Designing a minibinder against a Rhodococcus jostii EthD domain protein

The target was an EthD domain-containing protein from Rhodococcus jostii.

Target sequence: MYTLMVLYGQPTNPHAFRTYYQDTHLPLARKLPGVRAIRYTVDVAAAEGAAPYGAIFEADFDSAEAMSAALTSPEGAAAQADVPNFATGEVWILHFEPTAT

Starting minibinder: SRRMKEFLVRFYSELAAIDSLPEEFRAFLRRAIRRLEEAGDGDVERVTEEIIAEAKREFPKYAQFLVLARELYHLQ

The predicted pose of the binder on its target:
């Protein structure tokens, strides 16, 4: 199993971000080919003070190759191109093979 | 390498076809495609690094697409 994780920095307008993300962006992300599971939140808490991120997205794939194929597909390009329409903070695109215990 | 060139040209072409992206960035991508096609196969990595550096300066909001594309090539 291989996981894509996207961290979105705190937006300048949290309400507009959440509305657009849930109504427009997430439907595009759901079209990624080969996705086994999606998890997301638009409410991130920190132990102290404000969280550095306003949203987190996770998607599971069978392999790193499956993730690469998804992100280079037309659906993947469309989802990536949509990110500047709502993300005003930094965007971190991370990927890893989870270690299960 | 020739494989990396073909991969990047294909993905840059898909991005350049997206009408919602700024026309100036789409034009930058089309120029980048020509540079990759004209590069010798042994120069592709160097040319890609130059293109990414230019994108970070001229299109900082969109440069991450090119950074990600390079990384995705190495994951396949």
């Amino acid at each position: 199993m291989y996981t894509l994780m996207v961290l979105y920095g705190q937006p300048t307008n949290p309400h507009a971000f959440r509305t657009y993300y849930q109504d427009t962006h997430l439907p595009l992300a759901r079209k990624l080919p080969g996705v086994r599971a999606i998890r997301y939140t638009v409410d991130v808490a920190a132990a102290e003070g404000a969280a550095p991120y306003g949203a987190i997205f996770e998607a599971d794939f069978d392999s790193a190759e499956a993730m690469s194929a998804a992100l280079t597909s037309p659906e993947g390009a469309a989802a990536q191109a949509d990110v500047p329409n709502f993300a005003t903070g930094e965007v971190w695109i991370l990927h890893f093979e989870p270690t299960a215990t | 390498s020739r494989r990396m060139k073909e991969f990047l040209v294909r993905f840059y072409s898909e991005l350049a076809a997206i009408d919602s992206l700024p026309e100036e960035f789409r034009a930058f991508l089309r120029r980048a495609i020509r540079r990759l096609e004209e590069a010798g196969d042994g120069d592709v990595e160097r040319v890609t690094e130059e293109i990414i550096a230019e994108a970070k300066r001229e299109f900082p909001k969109y440069a991450q697409f090119l950074v990600l594309a390079r990384e995705l090539y190495h994951l396949q």

Every structure, contact and binding outcome described here was computed from models of the complex, and none was measured.

1. The first mutant carried E14→A in the binder's first helix, where the glutamate only grazed the target's T72, S73, P74 and A77. Predicted affinity fell relative to the starting design, which remained the incumbent, or best design so far. Alanine kept just a faint contact with A77, probably because a methyl group was too short to reach the rest of the patch.

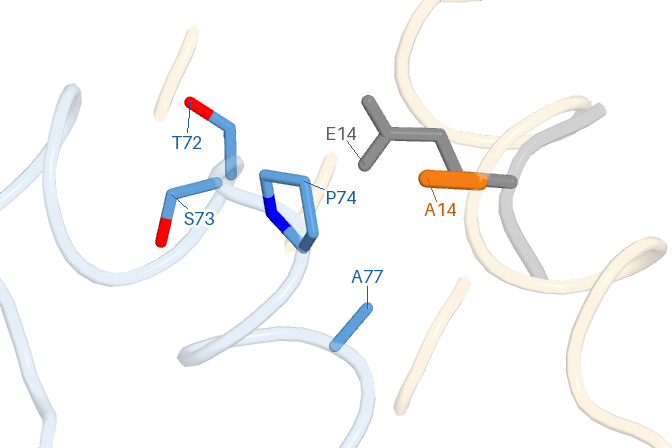
The binder's E14→A swap near target T72, S73, P74 and A77, with the old side chain in gray, the new one in orange and target residues in blue. Only one of the repeated predictions is pictured each time, with dashes for its possible hydrogen bonds; some don't hold up in repeat predictions, and the text doesn't count them.

2. F11→L changed a phenylalanine in the same helix that rested against the target's T72. The swap was predicted to be deleterious and was dropped. Leucine still met T72, and the binder's L68 picked up the target's Q80, so the contacts alone did not explain the decline. A branched side chain may have fitted less snugly than the flat ring.

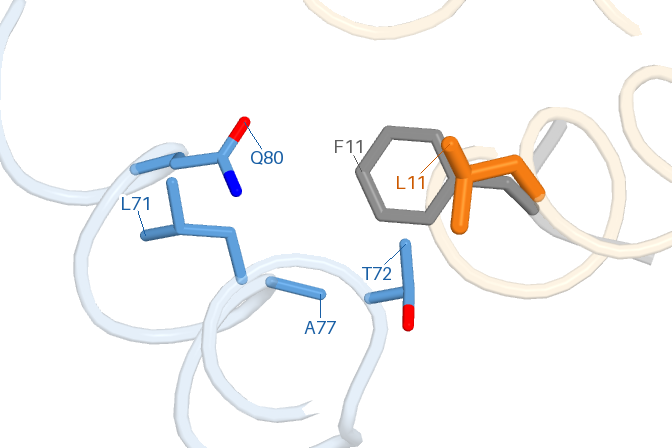
F11→L, shown with target L71, T72, A77 and Q80.

3. This mutant paired F11→N, at the contact with target T72, with L75→F in the fourth helix, where leucine lay against target A64 and H95. It was predicted to bind worse, and neither swap was kept. F75 held both of leucine's partners and the binder's Q76 gained a hydrogen bond to target S68, but N11 hardly reached T72. Losing that nonpolar contact was a plausible cost, though the two effects could not be separated.

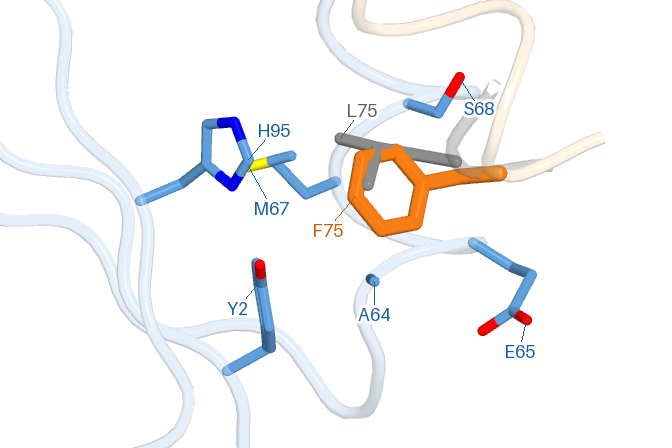
L75→F beside target Y2, A64, E65, M67, S68 and H95.

4. L72→V shortened a fourth-helix leucine that nestled against the target's S68, L71 and T72 and made a backbone hydrogen bond to S68. Predicted affinity fell sharply, and the leucine stayed. Valine still touched S68 and L71 but lost T72 and the hydrogen bond, despite new contacts from binder Q64 to target V91 and binder L68 to target L71. Its shorter reach and poorer fit in helices probably both counted against it.

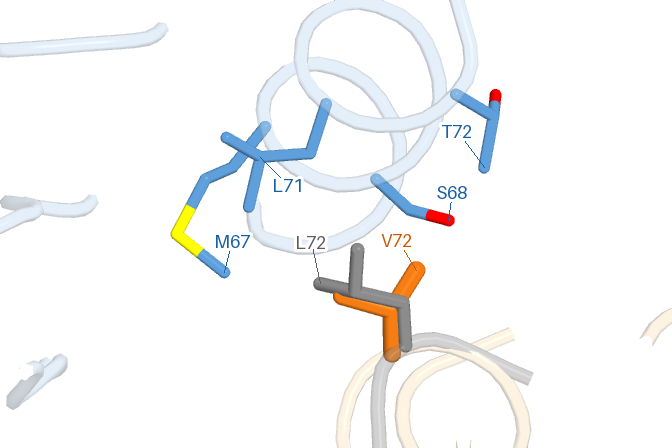
L72→V among target M67, S68, L71 and T72.

5. L75→S put a small polar residue in place of the leucine covering target A64 and H95. The modelled interaction got much weaker, so the swap was discarded. Serine scarcely touched either partner, and although the binder's Q76 now leaned on target S68, the binder's L72 lost both its packing and its hydrogen bond there. L75 seemed to help seat this whole end of the helix.

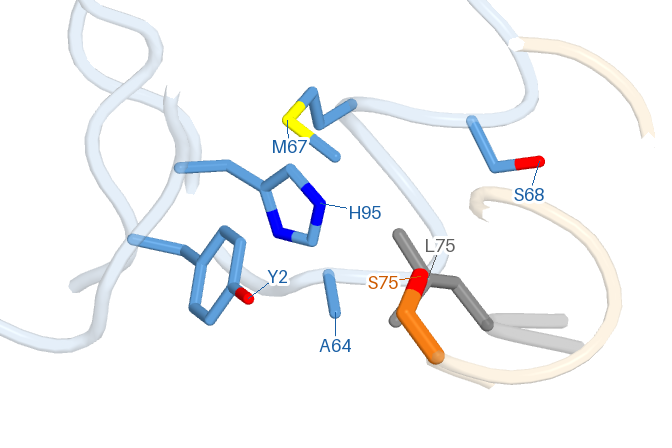
L75→S with target Y2, A64, M67, S68 and H95.

6. E14→H replaced the glutamate that brushed the target's T72, S73, P74 and A77. The predicted effect was positive, and this mutant became the incumbent. Histidine settled against S73 and P74, while the binder's Q76 formed a hydrogen bond to target S68. Flat rings often stack well on proline, which may explain why histidine suited this patch better than a flexible, charged side chain.

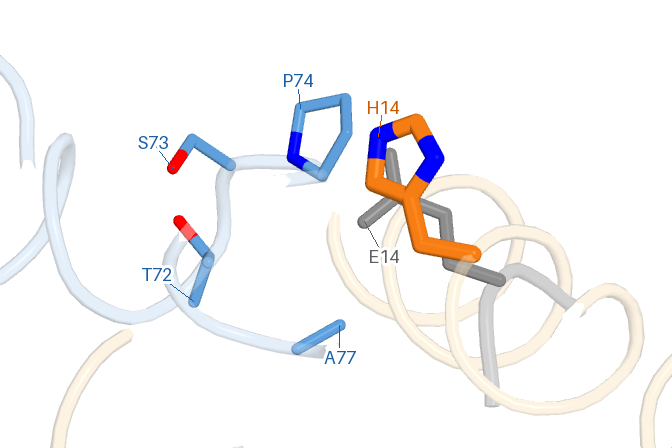
E14→H next to target T72, S73, P74 and A77.

7. Q64→F altered a fourth-helix glutamine in glancing contact with the target's V91 and I93. Predicted affinity fell below that of the H14 incumbent, and the swap was set aside. The new ring did rest on I93, ordinarily a good nonpolar pairing, so the contacts offered no clear reason for the drop.

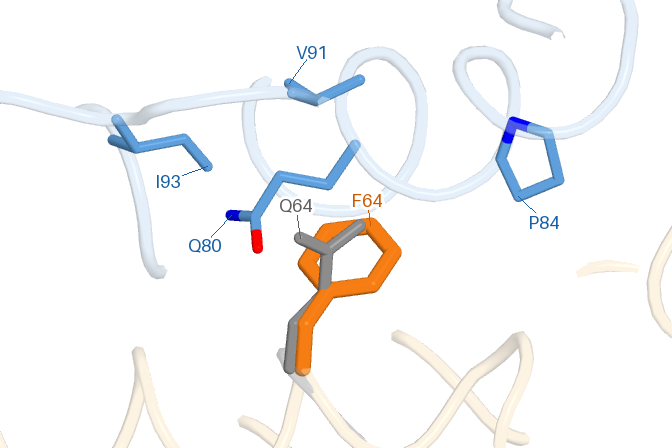
Q64→F with target Q80, P84, V91 and I93.

8. E71→L exchanged a fourth-helix glutamate that both lay against the target's H95 and hydrogen bonded to it. The mutant was predicted to bind far worse and was abandoned. The complex could no longer be modelled with confidence, leaving no reliable new contacts to read. Leucine cannot hydrogen bond through its side chain, which suggested that the polar link to H95 had helped fix the binder in place.

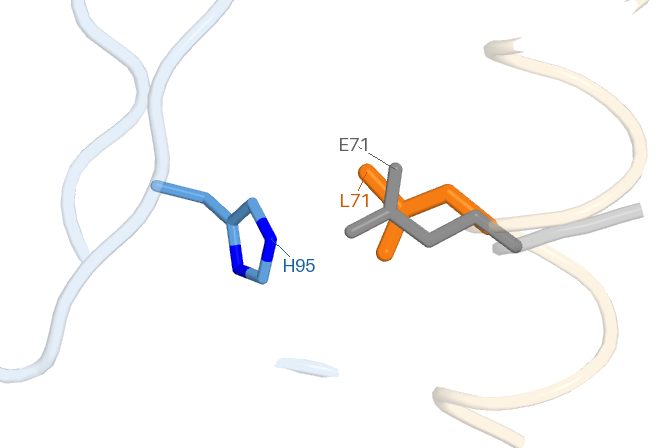
E71→L and the target's H95.

9. F65→M swapped out a fourth-helix ring that sat on the target's Q80, A81 and P84. The modelled interaction got stronger, and M65 joined H14 in the incumbent. Methionine kept Q80 and A81 and gave up P84, while the neighboring binder residue Q64 moved onto target I93. Removing a rigid, bulky ring may have let this part of the helix settle more comfortably.

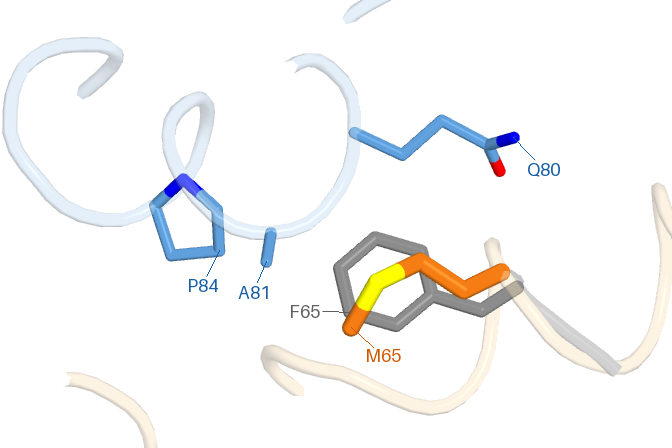
F65→M against target Q80, A81 and P84.

10. F11→W enlarged the binder's ring at position 11, which by now touched target A77 as well as T72. The predicted effect was strongly negative, and phenylalanine stayed. Tryptophan kept both contacts and added target L71, but the binder's H14 came away from target P74. The larger ring probably disturbed the fit of the first helix, costing more than its extra reach was worth.

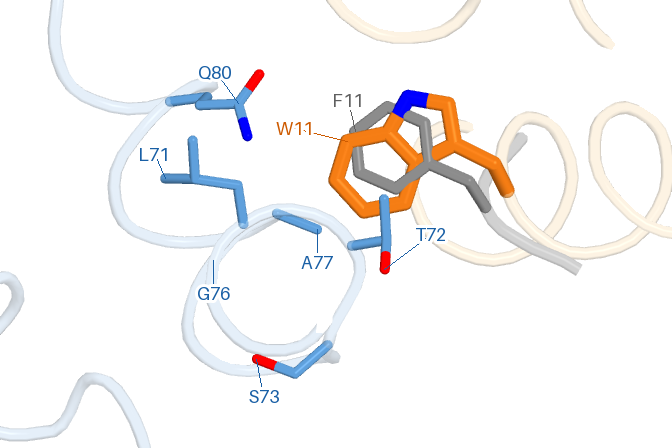
F11→W surrounded by target L71, T72, S73, G76, A77 and Q80.

11. F11→L was tried in the incumbent carrying H14 and M65, where the phenylalanine spanned target T72 and A77. Predicted affinity fell, so the incumbent stood. Leucine reached only T72, and the binder's L72 lost its own contact with that threonine, although binder L68 gained target Q80. Leucine appeared too small to cover the surface as the ring had.

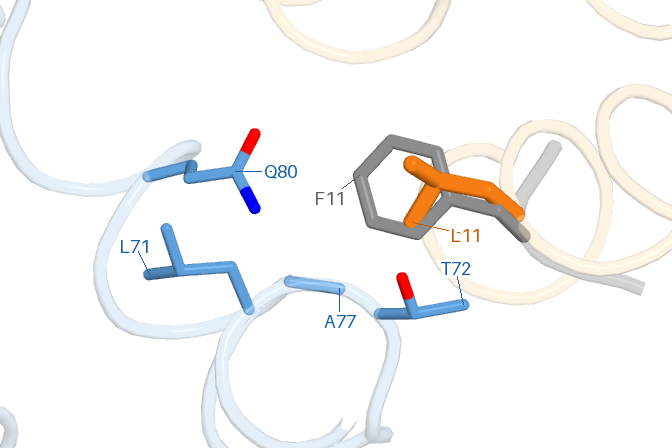
F11→L with the target's L71, T72, A77 and Q80.

12. F11→M and L75→K came together, changing the ring on target T72 and A77 and the leucine whose remaining partner was target H95. The pair was predicted to be highly deleterious and was not retained. Both new residues kept those contacts, and binder L68 gained target Q80, but the hydrogen bond from binder Q76 to target S68 disappeared. A positive charge beside H95 may have been unfavorable, though the methionine could also have contributed.

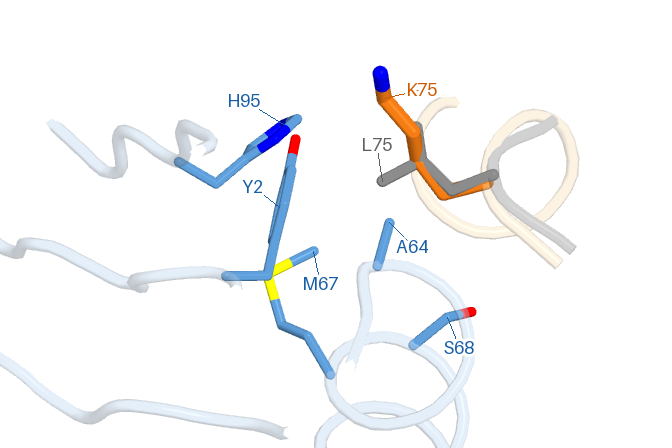
L75→K near target Y2, A64, M67, S68 and H95.

13. This mutant combined H14→Y with Q64→F. The histidine had rested on target S73 and P74, while the glutamine had touched target I93 and hydrogen bonded to the backbone of V91. Predicted affinity rose, and both swaps entered the incumbent. Y14 covered T72, S73 and P74, and F64 spread over Q80, P84 and I93, apparently outweighing the lost hydrogen bonds from binder Q64 and Q76. Neither swap could take sole credit. Q64→F had lowered predicted affinity when its neighbor was F65, so M65 may have left it room to reach P84, or the tyrosine may have carried the gain.

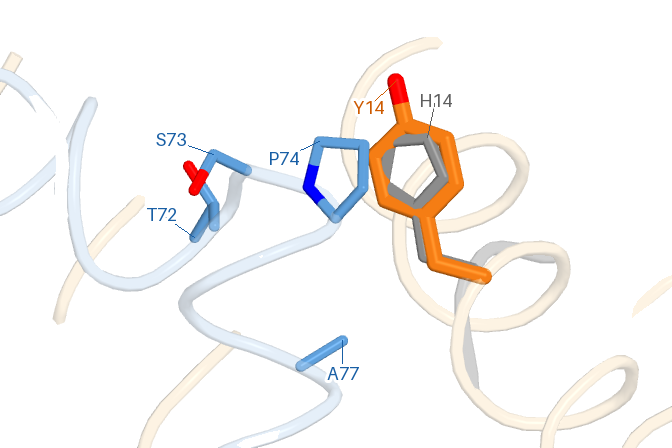
H14→Y over target T72, S73, P74 and A77.

14. F7→N replaced a first-helix phenylalanine that leaned on the target's T72. The swap was predicted to be neutral, and the incumbent with Y14 and F64 held its place. Asparagine made no lasting contact with the target, and binder L75 slipped off target H95, but the binder's Y73 and Q76 picked up target T72 and S68, respectively. Either F7 contributed little or those shifts made up for it.

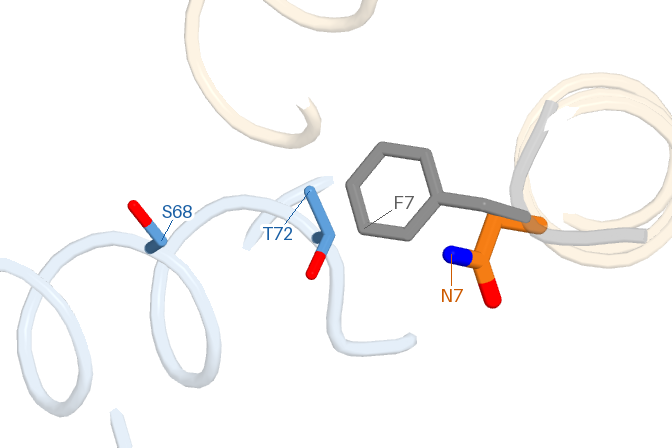
F7→N with target S68 and T72.

15. M65→A trimmed the binder side chain lying on target Q80 and A81. Predicted affinity was essentially unchanged, and methionine was retained. Alanine only skimmed Q80, while the binder's K61 came to rest on target P84. This suggested that the earlier gain from F65→M owed more to losing the ring than to anything particular about methionine.

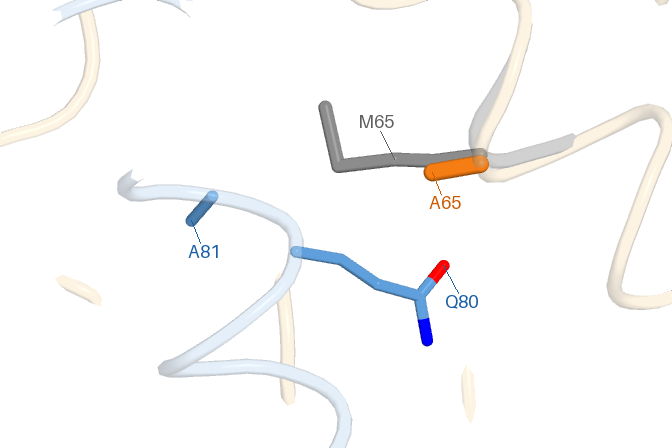
M65→A beside target Q80 and A81.

16. F7→Y added a hydroxyl to the binder ring that touched target T72. The mutant was predicted to bind about as well as the incumbent and did not replace it. Tyrosine kept T72 and made a hydrogen bond to target S68. An exposed hydrogen bond often gains little because it merely replaces one to water, which may have been the case here.

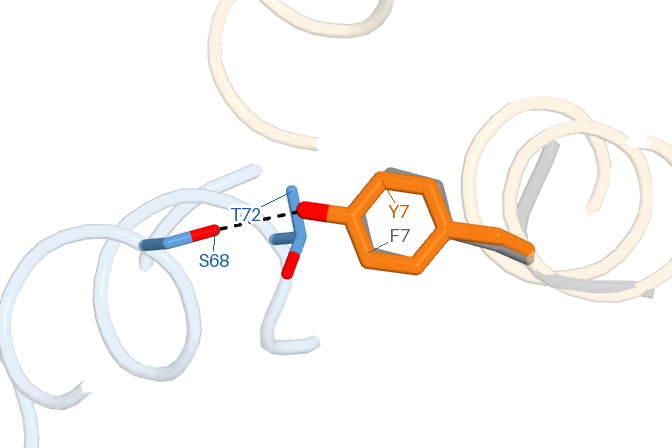
F7→Y alongside target S68 and T72.

17. F11→M was paired with L15→W, both in the first helix, where F11 touched target T72 and A77 and L15 touched A77. The modelled interaction got weaker, and both swaps were dropped. W15 lay on A77 and hydrogen bonded to its backbone, but M11 kept only T72. Elsewhere in the binder, L68 gained target Q80, Y14 traded target S73 for A77, and I18 lost target A77 and A81. Crowding by tryptophan, loss of the F11 ring, or both could have been responsible.

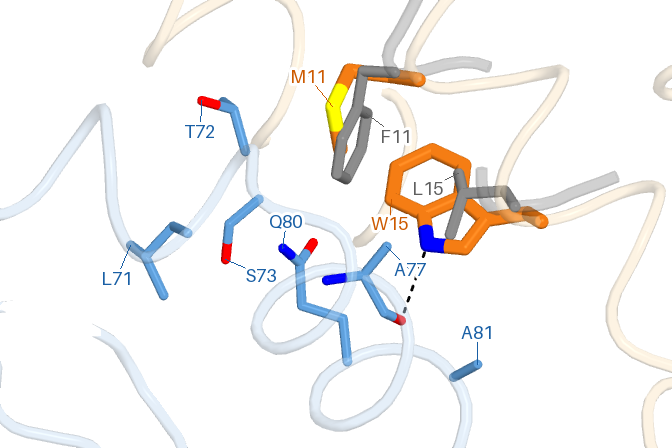
F11→M and L15→W with target L71, T72, S73, A77, Q80 and A81.

18. F11→Y put a hydroxyl on the binder ring spanning target T72 and A77. The predicted effect was negative, leaving the incumbent in place. Tyrosine preserved both contacts and hydrogen bonded to target Q80, which binder L68 now also touched. Nothing in these contacts explained the decline, though burying a hydroxyl in a close-fitting site may have cost more than the bond returned.

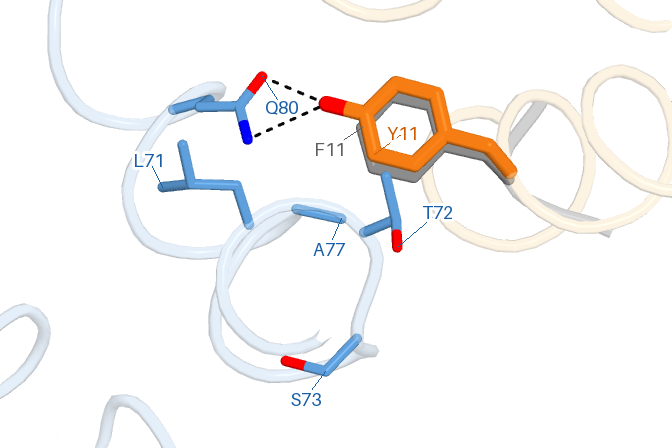
F11→Y among target L71, T72, S73, A77 and Q80.

19. Y14→V and I18→W changed the tyrosine covering target T72, S73 and P74 and a loop isoleucine resting on target A77 and A81. Predicted affinity fell steeply, and neither was kept. V14 made only faint contact with S73, P74 and A77, while W18 sat on A77 and A78 and missed A81. Binder F11 also lost A77, though binder Q76 regained its hydrogen bond to target S68. Losing the ring over P74 probably hurt, but the bulky tryptophan may have done so too.

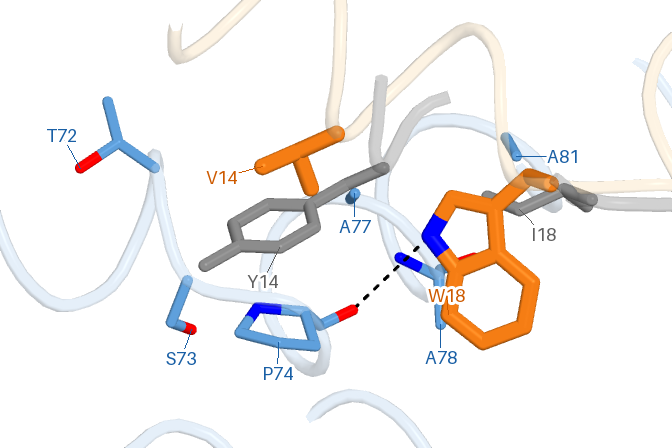
I18→W and Y14→V with target T72, S73, P74, A77, A78 and A81.

The best design overall was mutant 13, which differed from the start by E14→Y, Q64→F and F65→M. It had a confidently modelled interface and was predicted to bind far better than the starting minibinder.

Final minibinder: SRRMKEFLVRFYSYLAAIDSLPEEFRAFLRRAIRRLEEAGDGDVERVTEEIIAEAKREFPKYAFMLVLARELYHLQ

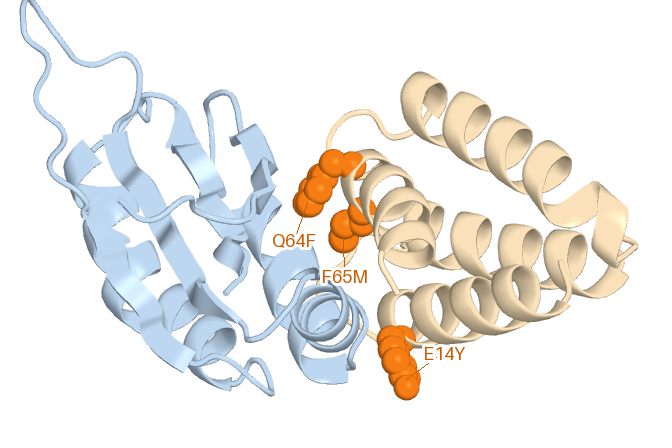
The whole final complex, with the target in pale blue, the binder in pale orange and the side chains that differ from the start as orange spheres.

Against this target, the predictions favored closely fitted, mostly nonpolar side chains along the surface from S68 to P84, plus a polar anchor at H95. In the binder's fourth helix, that meant glutamate at 71 to hydrogen bond with target H95, leucine at 72 against target S68, L71 and T72, and leucine at 75 beside H95. In the first helix, they favored phenylalanine at 11, over target T72 and A77, and an aromatic ring at 14, over target S73 and P74.

Phenylalanine at binder position 64, reaching target Q80, P84 and I93, was favored only in the company of Y14 and M65. Position 65 did better with methionine than phenylalanine and tolerated alanine, while position 7 accepted asparagine or tyrosine with little predicted change. The binder's L15 and I18, on target A77, were changed only in pairs, so their individual needs remained uncertain.

The predictions argued against replacing the binder's F11, shortening L72 or L75, removing the polar group at 71, or putting a small side chain at 14. Every mutant with a new tryptophan near target A77 was also predicted to bind worse, and an extra hydrogen bond was no guarantee of higher predicted affinity.